The target was nucleoside triphosphate pyrophosphohydrolase from Halorubellus.

Target sequence: MTDDDTQNSDTAGRSAASDTADEYVGAYDKLVRDDVPAVVRADGNRPVTRRVDGGEYERYLAAKLVEEAREYADAVETEGSGANDGSDSDESDDVLDELADVHAVLDAIVDESAFSQDDVDAREREKATDRGRFVDGVVLERIDAGE

Starting minibinder: SDEDEEIFRAFIFLYSSAEKAAIRLMEFRKKAAGDGSDPEKKKKEELRLMKKLERRYSRLRNFVERYRSQLSPEAFDYYENFEAIYNRLKAGAQ

A model of the two together, with the target as the first chain:
């Protein structure tokens, strides 16, 4: 993708098989929950949809995870900023909603993958043994070079 | 150009964010129409969802106004179509 200005023939070959633009989910598309088309129709609009499966569905799931992670981050920032003062329950509901969406997408990703939830859990335990978990609030600000 | 690509990616991100907020409001209105629950709770929740949509639409609109000459005709057509959806949703709130 970024390499179109380098005249790389290998990139052209991979572009034919793994073209980043064509292997992206459609730029304007998004995976949605199953009942969203009915919601759009009920509002008086016409949903334009198609069904995806296999590797294409897996790519849409990956794109959806990025979207929901961004929505969660935005919900957290809005809650913590105080700049938009709603009731505490309203802002907590936003965070909970987005967390639920992240959770749902992760479940769908595992269901579509070659792995079981047990496989994922086992690998997480290995990583935790090696480097610990996310519980102490450690923020790495930088690494200073040694002597 | 790398700048045009960054502008396009930013547009897509803002567009998608506003669209999600619009769909959430549509979902709420569909549910509320068939539900006999407390009208004041419905009004409060609808205002919350509309406010979120307004913030996201404003970000999208401001971006489009700033970078209009660098957006493709296709991107601008998607924006105008969404603006029509937004205006209808806003009119339905009041």
């Amino acid at each position: 993708m970024t390499d179109d200005d380098t005249q790389n023939s290998d990139t052209a070959g991979r572009s034919a098989a793994s073209d980043t633009a064509d292997e992206y989910v459609g730029a304007y598309d998004k995976l949605v929950r199953d009942d969203v088309p009915a919601v759009v129709r009920a509002d008086g609009n016409r949903p334009v949809t198609r069904r995806v499966d296999g590797g294409e569905y897996e790519r849409y799931l990956a794109a959806k995870l990025v979207e929901e992670a961004r929505e969660y981050a935005d919900a957290v920032e809005t809650e913590g900023s105080g700049a938009n003062d709603g009731s505490d329950s309203d802002e907590s509901d936003d965070v909970l909603d987005e967390l639920a969406d992240v959770h749902a997408v992760l479940d769908a990703i595992v269901d579509e993958s070659a792995f079981s939830q047990d496989d994922v859990d086992a690998r997480e335990r290995e990583k935790a043994t090696d480097r610990g978990r996310f519980v102490d609030g450690v923020v790495l600000e930088r690494i200073d070079a040694g002597e | 150009s790398d700048e045009d690509e960054e502008i396009f990616r930013a547009f897509i991100f803002l567009y998608s964010s506003a669209e999600k907020a619009a769909i959430r409001l549509m979902e709420f209105r569909k549910k509320a129409a068939g539900d006999g629950s407390d009208p004041e709770k419905k009004k409060k929740e609808e205002l919350r969802l509309m406010k979120k949509l307004e913030r996201r639409y404003s970000r999208l609109r401001n971006f489009v106004e700033r970078y209009r000459s660098q957006l493709s005709p296709e991107a601008f057509d998607y924006y105008e179509n969404f603006e029509a959806i937004y205006n209808r949703l806003k009119a339905g709130a009041q």

All structures and outcomes described here were predicted computationally, and none was measured in an experiment.

## Variant 1

With R9F, S16Q and R88K, the design was expected to be a weaker binder than the starting sequence. F9 reached target Y24, and Q16 hydrogen-bonded to the backbone of target D29. However, position 16 lost a hydrogen bond to target K30, and K88 largely withdrew from target G44 and N45. These losses may have outweighed the gains.

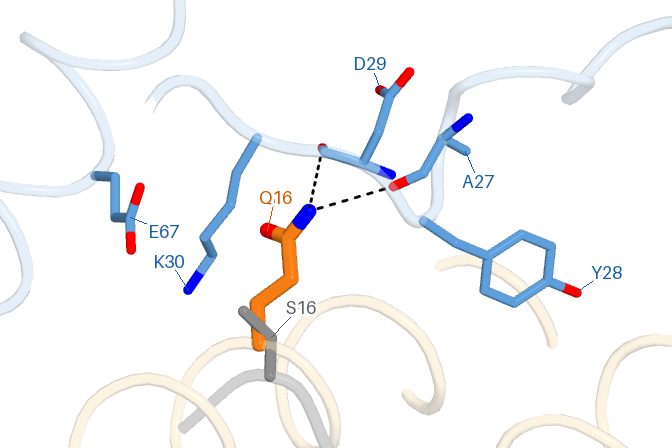
S16Q near target D29 and K30, with the old side chain gray, the new one orange and target residues blue. Throughout, dashed lines are the polar contacts of just the one model drawn; the text follows the consensus of the predictions, so the two can differ.

## Variant 2

A10E and F11H were expected to make a stronger binder, and both entered the parent sequence. On the binder's first helix, E10 formed a salt bridge with target R70 where alanine had made no lasting contact. F11 had only grazed target Y28, whereas histidine's polar ring both packed against it and hydrogen-bonded to it. Either substitution could have supplied the benefit.

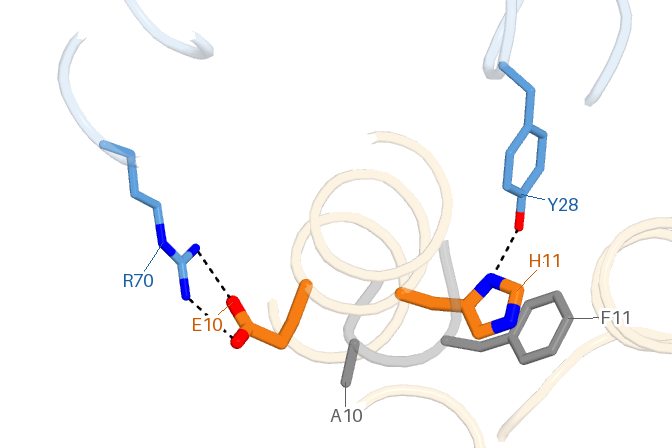
F11H and A10E with target Y28 and R70.

## Variant 3

The S17F and R88L variant was expected to be a much weaker binder than the parent sequence. F17 pressed a nonpolar ring against target E71 and D74, probably a poor match for their carboxylates. On the third helix, L88 could not replace arginine's salt bridge with target D43 or its hydrogen bonds to that residue's backbone and target N45.

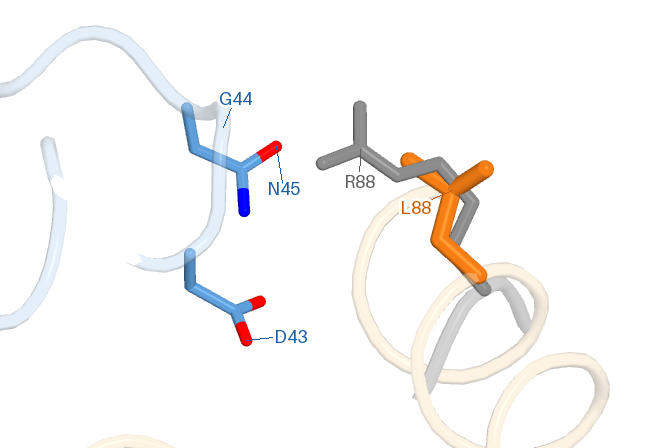
R88L beside target D43, G44 and N45.

## Variant 4

Combining K30E and R48L gave what was expected to be a weaker binder. Binder position 30 still touched target A42, but position 48, on the second helix, lost its salt bridges to target D94 and D97. Both substitutions removed positive charge, which likely mattered against this acidic target.

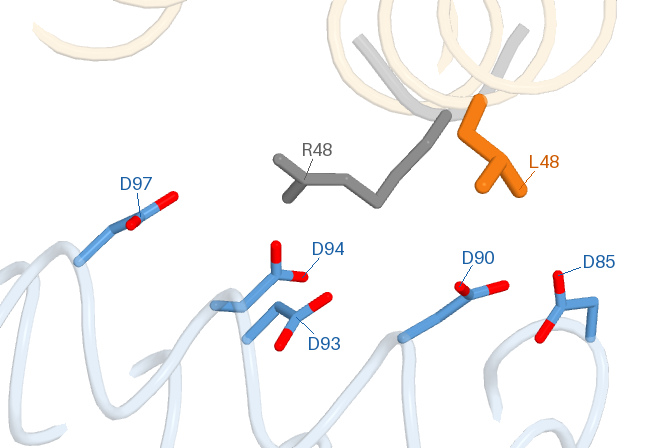
R48L with target D90, D93, D94 and D97.

## Variant 5

A weaker binder was expected from K52R with I85P. R52 kept the salt bridge to target D94 and exchanged target E98 for D97. Position 85 had hardly touched the target, so any harm from proline may have come from disturbing the binder's third helix.

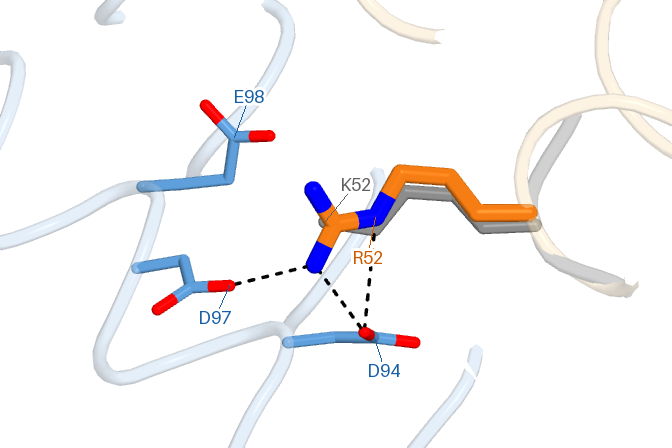
K52R near target D94, D97 and E98.

## Variant 6

E10S, E19R and I23L together were expected to yield a weaker binder. Removing the glutamates broke salt bridges to target R70 and K30, and R19 put a positive charge beside that lysine, both plausible costs. L23 still rested on target V36, but the binder shifted and its F8 left target A27 and Y28.

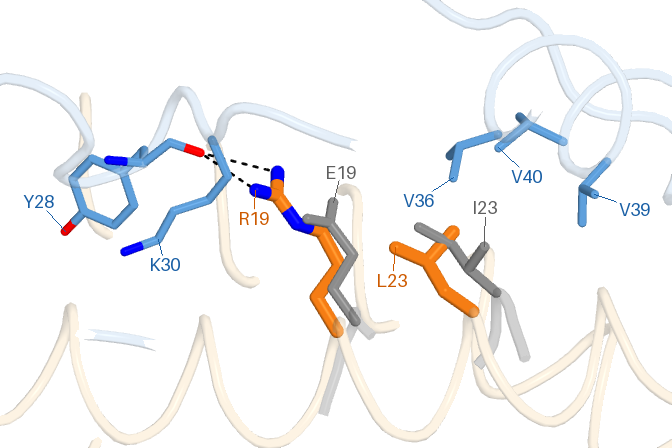
I23L and E19R with target Y28, K30 and V36.

## Variant 7

Carrying Y15W and R48N, this variant was expected to be a weaker binder. Tryptophan packed against target Y28 as tyrosine had. The short, neutral N48 retained contact with target D90 but lost the salt bridges to D94 and D97, again suggesting that this aspartate cluster favored a long, positive side chain.

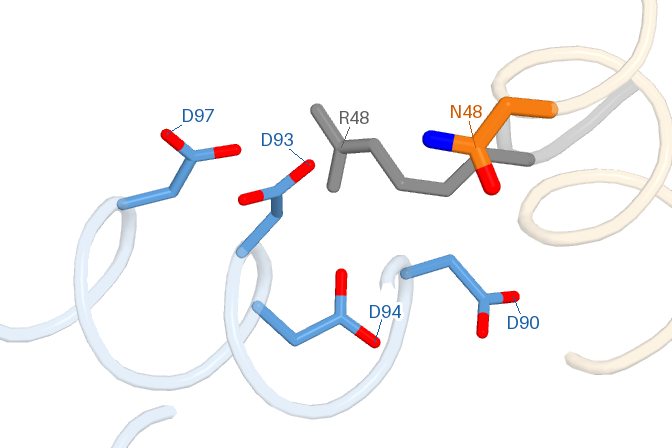
R48N with target D90, D93, D94 and D97.

## Variant 8

A far weaker binder was expected after E19P, E27D and R56I. D27 stayed against target V39, but positions 19 and 56 lost their salt bridges to target K30 and E98, respectively. The binder also moved, separating its E10 from target R70. Proline cannot donate a backbone hydrogen bond and may have distorted the first helix.

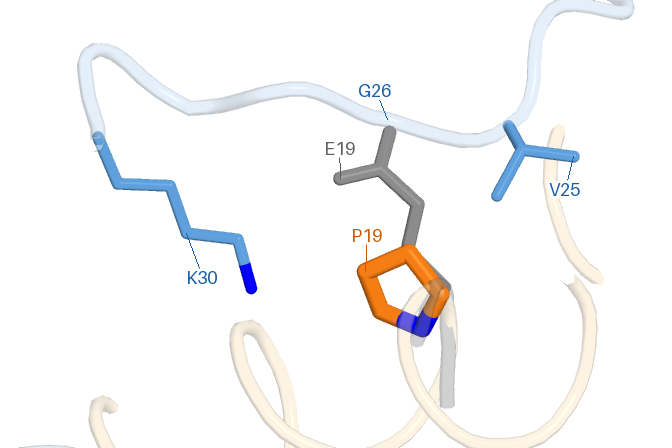
E19P near target V25, G26 and K30.

## Variant 9

F13L, M26Q and A75R were expected to produce a much weaker binder. Leucine gave up most of phenylalanine's packing against target R70 and E71. Q26 gained a hydrogen bond to target D43 but lost methionine's nonpolar contact with target V40. R75, like alanine, only brushed target Y28. Reduced packing along the first helix was a plausible cause.

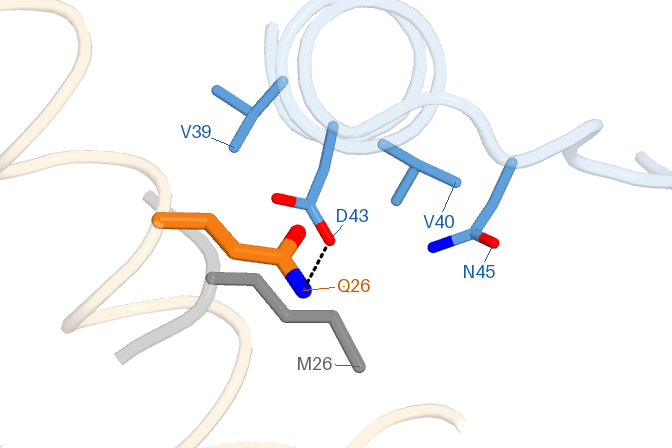
M26Q beside target V39, V40 and D43.

## Variant 10

With F8Y, S17N and L89R, the design was expected to be a far weaker binder. The contacts did not explain this. Y8 preserved packing with target Y24, A27 and Y28, position 17 remained marginal, and R89 added a salt bridge to target D43. Elsewhere, binder E74 lost touch with target Y24.

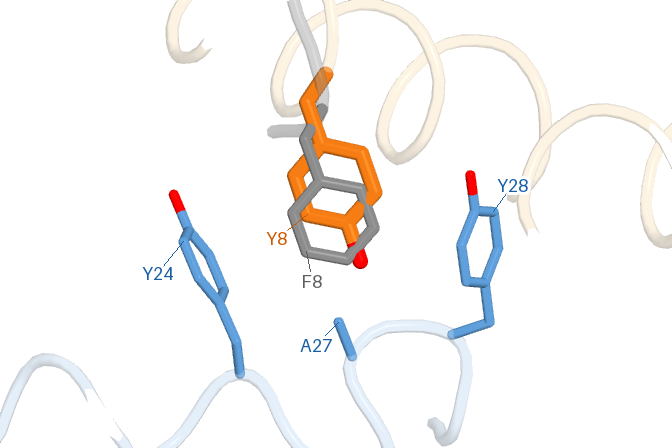
F8Y with target Y24, A27 and Y28.

## Variant 11

The combination of E19A, R56W and L89Q was expected to be a weaker binder. A19 lost the salt bridge to target K30, while W56 traded the one to target E98 for packing on D74. New contacts, including a hydrogen bond from Q89 to target D43, apparently did not compensate.

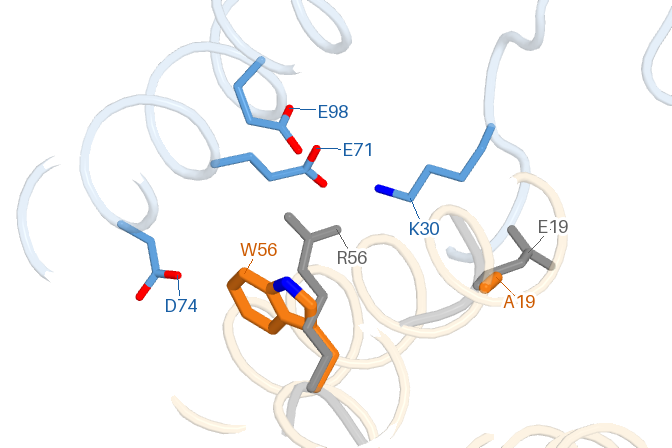
R56W and E19A with target K30, D74 and E98.

## Variant 12

R48Q and R55N were expected to give a weaker binder. R55 had only skimmed target T78, but R48 had packed against target D90 and D93 and paired with D94 and D97, none of which glutamine maintained. Leucine, asparagine and glutamine at position 48 had all accompanied weaker predictions, though never as lone substitutions.

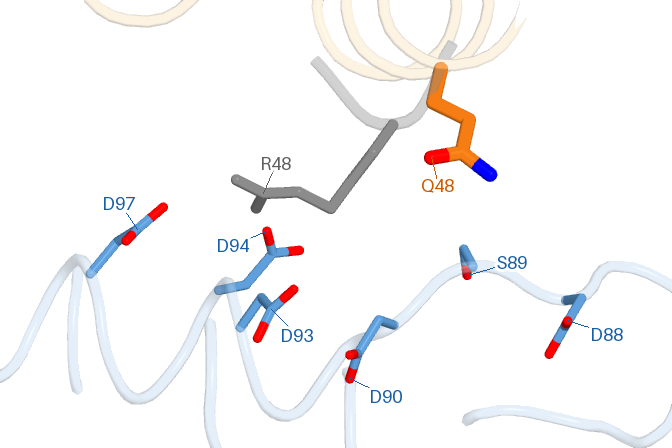
R48Q near target D88, S89, D94 and D97.

## Variant 13

Pairing S72L with R88L led to a design expected to be a weaker binder. In a binder loop, L72 still touched target Y24 but lacked serine's hydrogen bond to it. L88 again forfeited the bonds to target D43 and N45. Either loss of polar contact could have contributed.

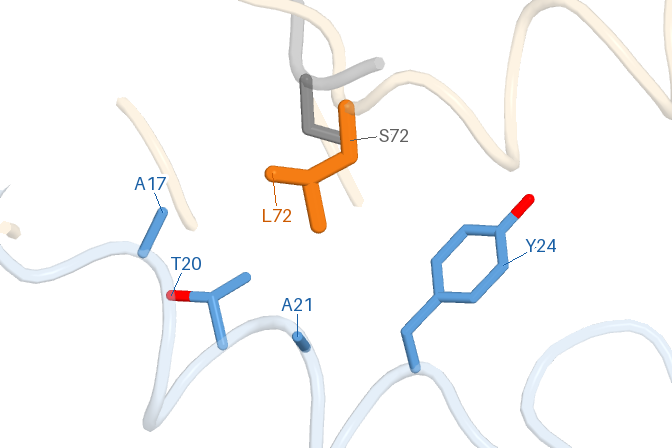
S72L near target T20, A21 and Y24.

## Variant 14

The I12V, F13Y and S16N variant was expected to be a stronger binder and became the parent sequence. Y13 kept the ring packing against target R70 and E71 and added a hydrogen bond to target D74. The smaller V12 held target Y28 but left A27. N16 packed against and hydrogen-bonded to target K30, although serine's backbone bond there and its bond to target E67 disappeared. Tyrosine's hydroxyl was a plausible source of the gain, but no variant isolated it.

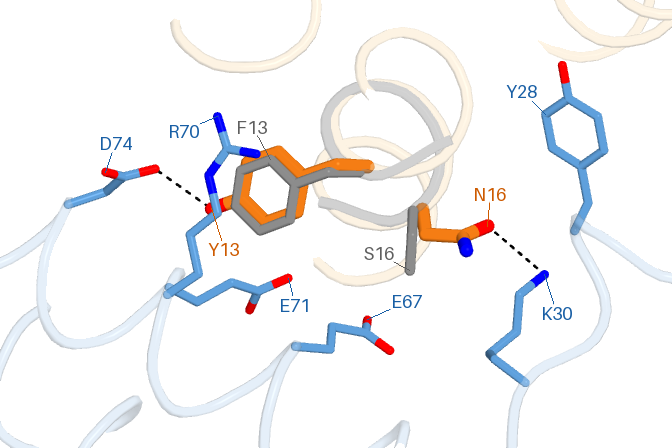
F13Y and S16N with target K30, R70, E71 and D74.

## Variant 15

After K30L and K51R, the design was expected to be a comparable binder, and the parent sequence was retained. Binder L30 added contact with target V39 while keeping A42, and R51 preserved lysine's salt bridge to target D90. Both positions appeared tolerant of these substitutions.

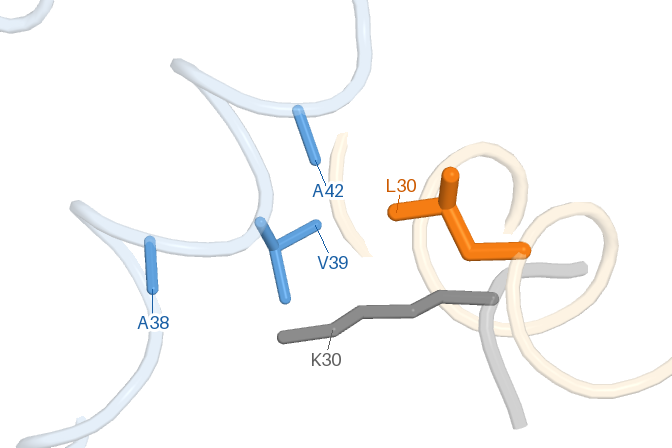
Binder K30L beside target A38, V39 and A42.

## Variant 16

F8Y, K20R and E74M were expected to result in a weaker binder. Y8 touched target Y24 but left A27 and Y28, while M74 gained packing on that same Y24. R20 kept lysine's salt bridges to target E68, E71, E98 and D101, yet the longer side chain also approached the positive target K64. Repulsion there, or the lost ring packing, may have been responsible.

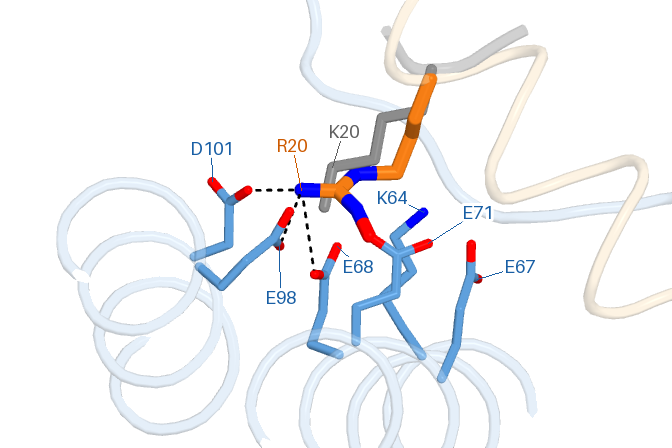
K20R among target K64, E68, E71, E98 and D101.

## Final design

Variant 14 was the best overall and was expected to be a stronger binder than the starting sequence. It carried A10E, F11H, I12V, F13Y and S16N, all on the first helix.

Final sequence: SDEDEEIFREHVYLYNSAEKAAIRLMEFRKKAAGDGSDPEKKKKEELRLMKKLERRYSRLRNFVERYRSQLSPEAFDYYENFEAIYNRLKAGAQ

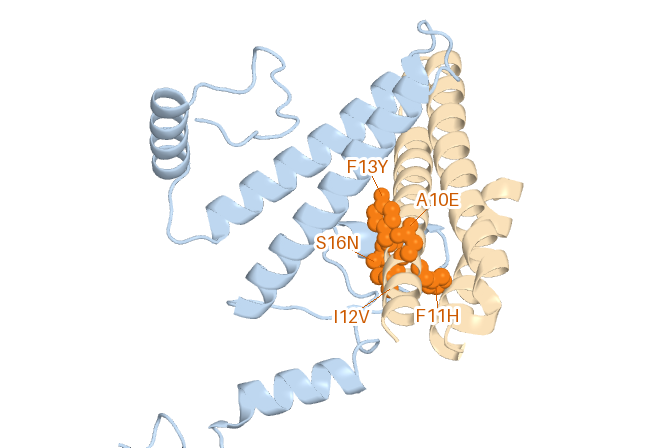
The final complex, with the target pale blue, the binder pale orange and side chains that differ from the start as orange spheres.

## What the predictions favored

Because substitutions always came in groups, preferences at single positions were inferred. The binder's first helix carried much of the interface. There, the predictions favored rings at binder F8, H11 and Y15 around target Y28, and nonpolar side chains at binder 23 and 26 against target V36 and V40. Both improved variants introduced a ring that could pack and hydrogen-bond, as binder H11 did with target Y28 and binder Y13 did with target R70, E71 and D74.

They also favored local charge matching: glutamates at binder 10 and 19 for target R70 and K30, and lysine at binder 20 among target E68, E71, E98 and D101. Long, basic side chains on the second helix, especially binder R48 and R56, suited the acidic surface around target D94, D97 and E98. Binder R88 supplied a hydrogen bond to target N45.

The predictions disfavored variants that removed these charges, placed proline within a helix, or reduced packing at binder 13 and 26. Variants with larger residues at binder 17, or the seemingly conservative F8Y, K20R and R88K, were also expected to be weaker binders, even when they added contacts.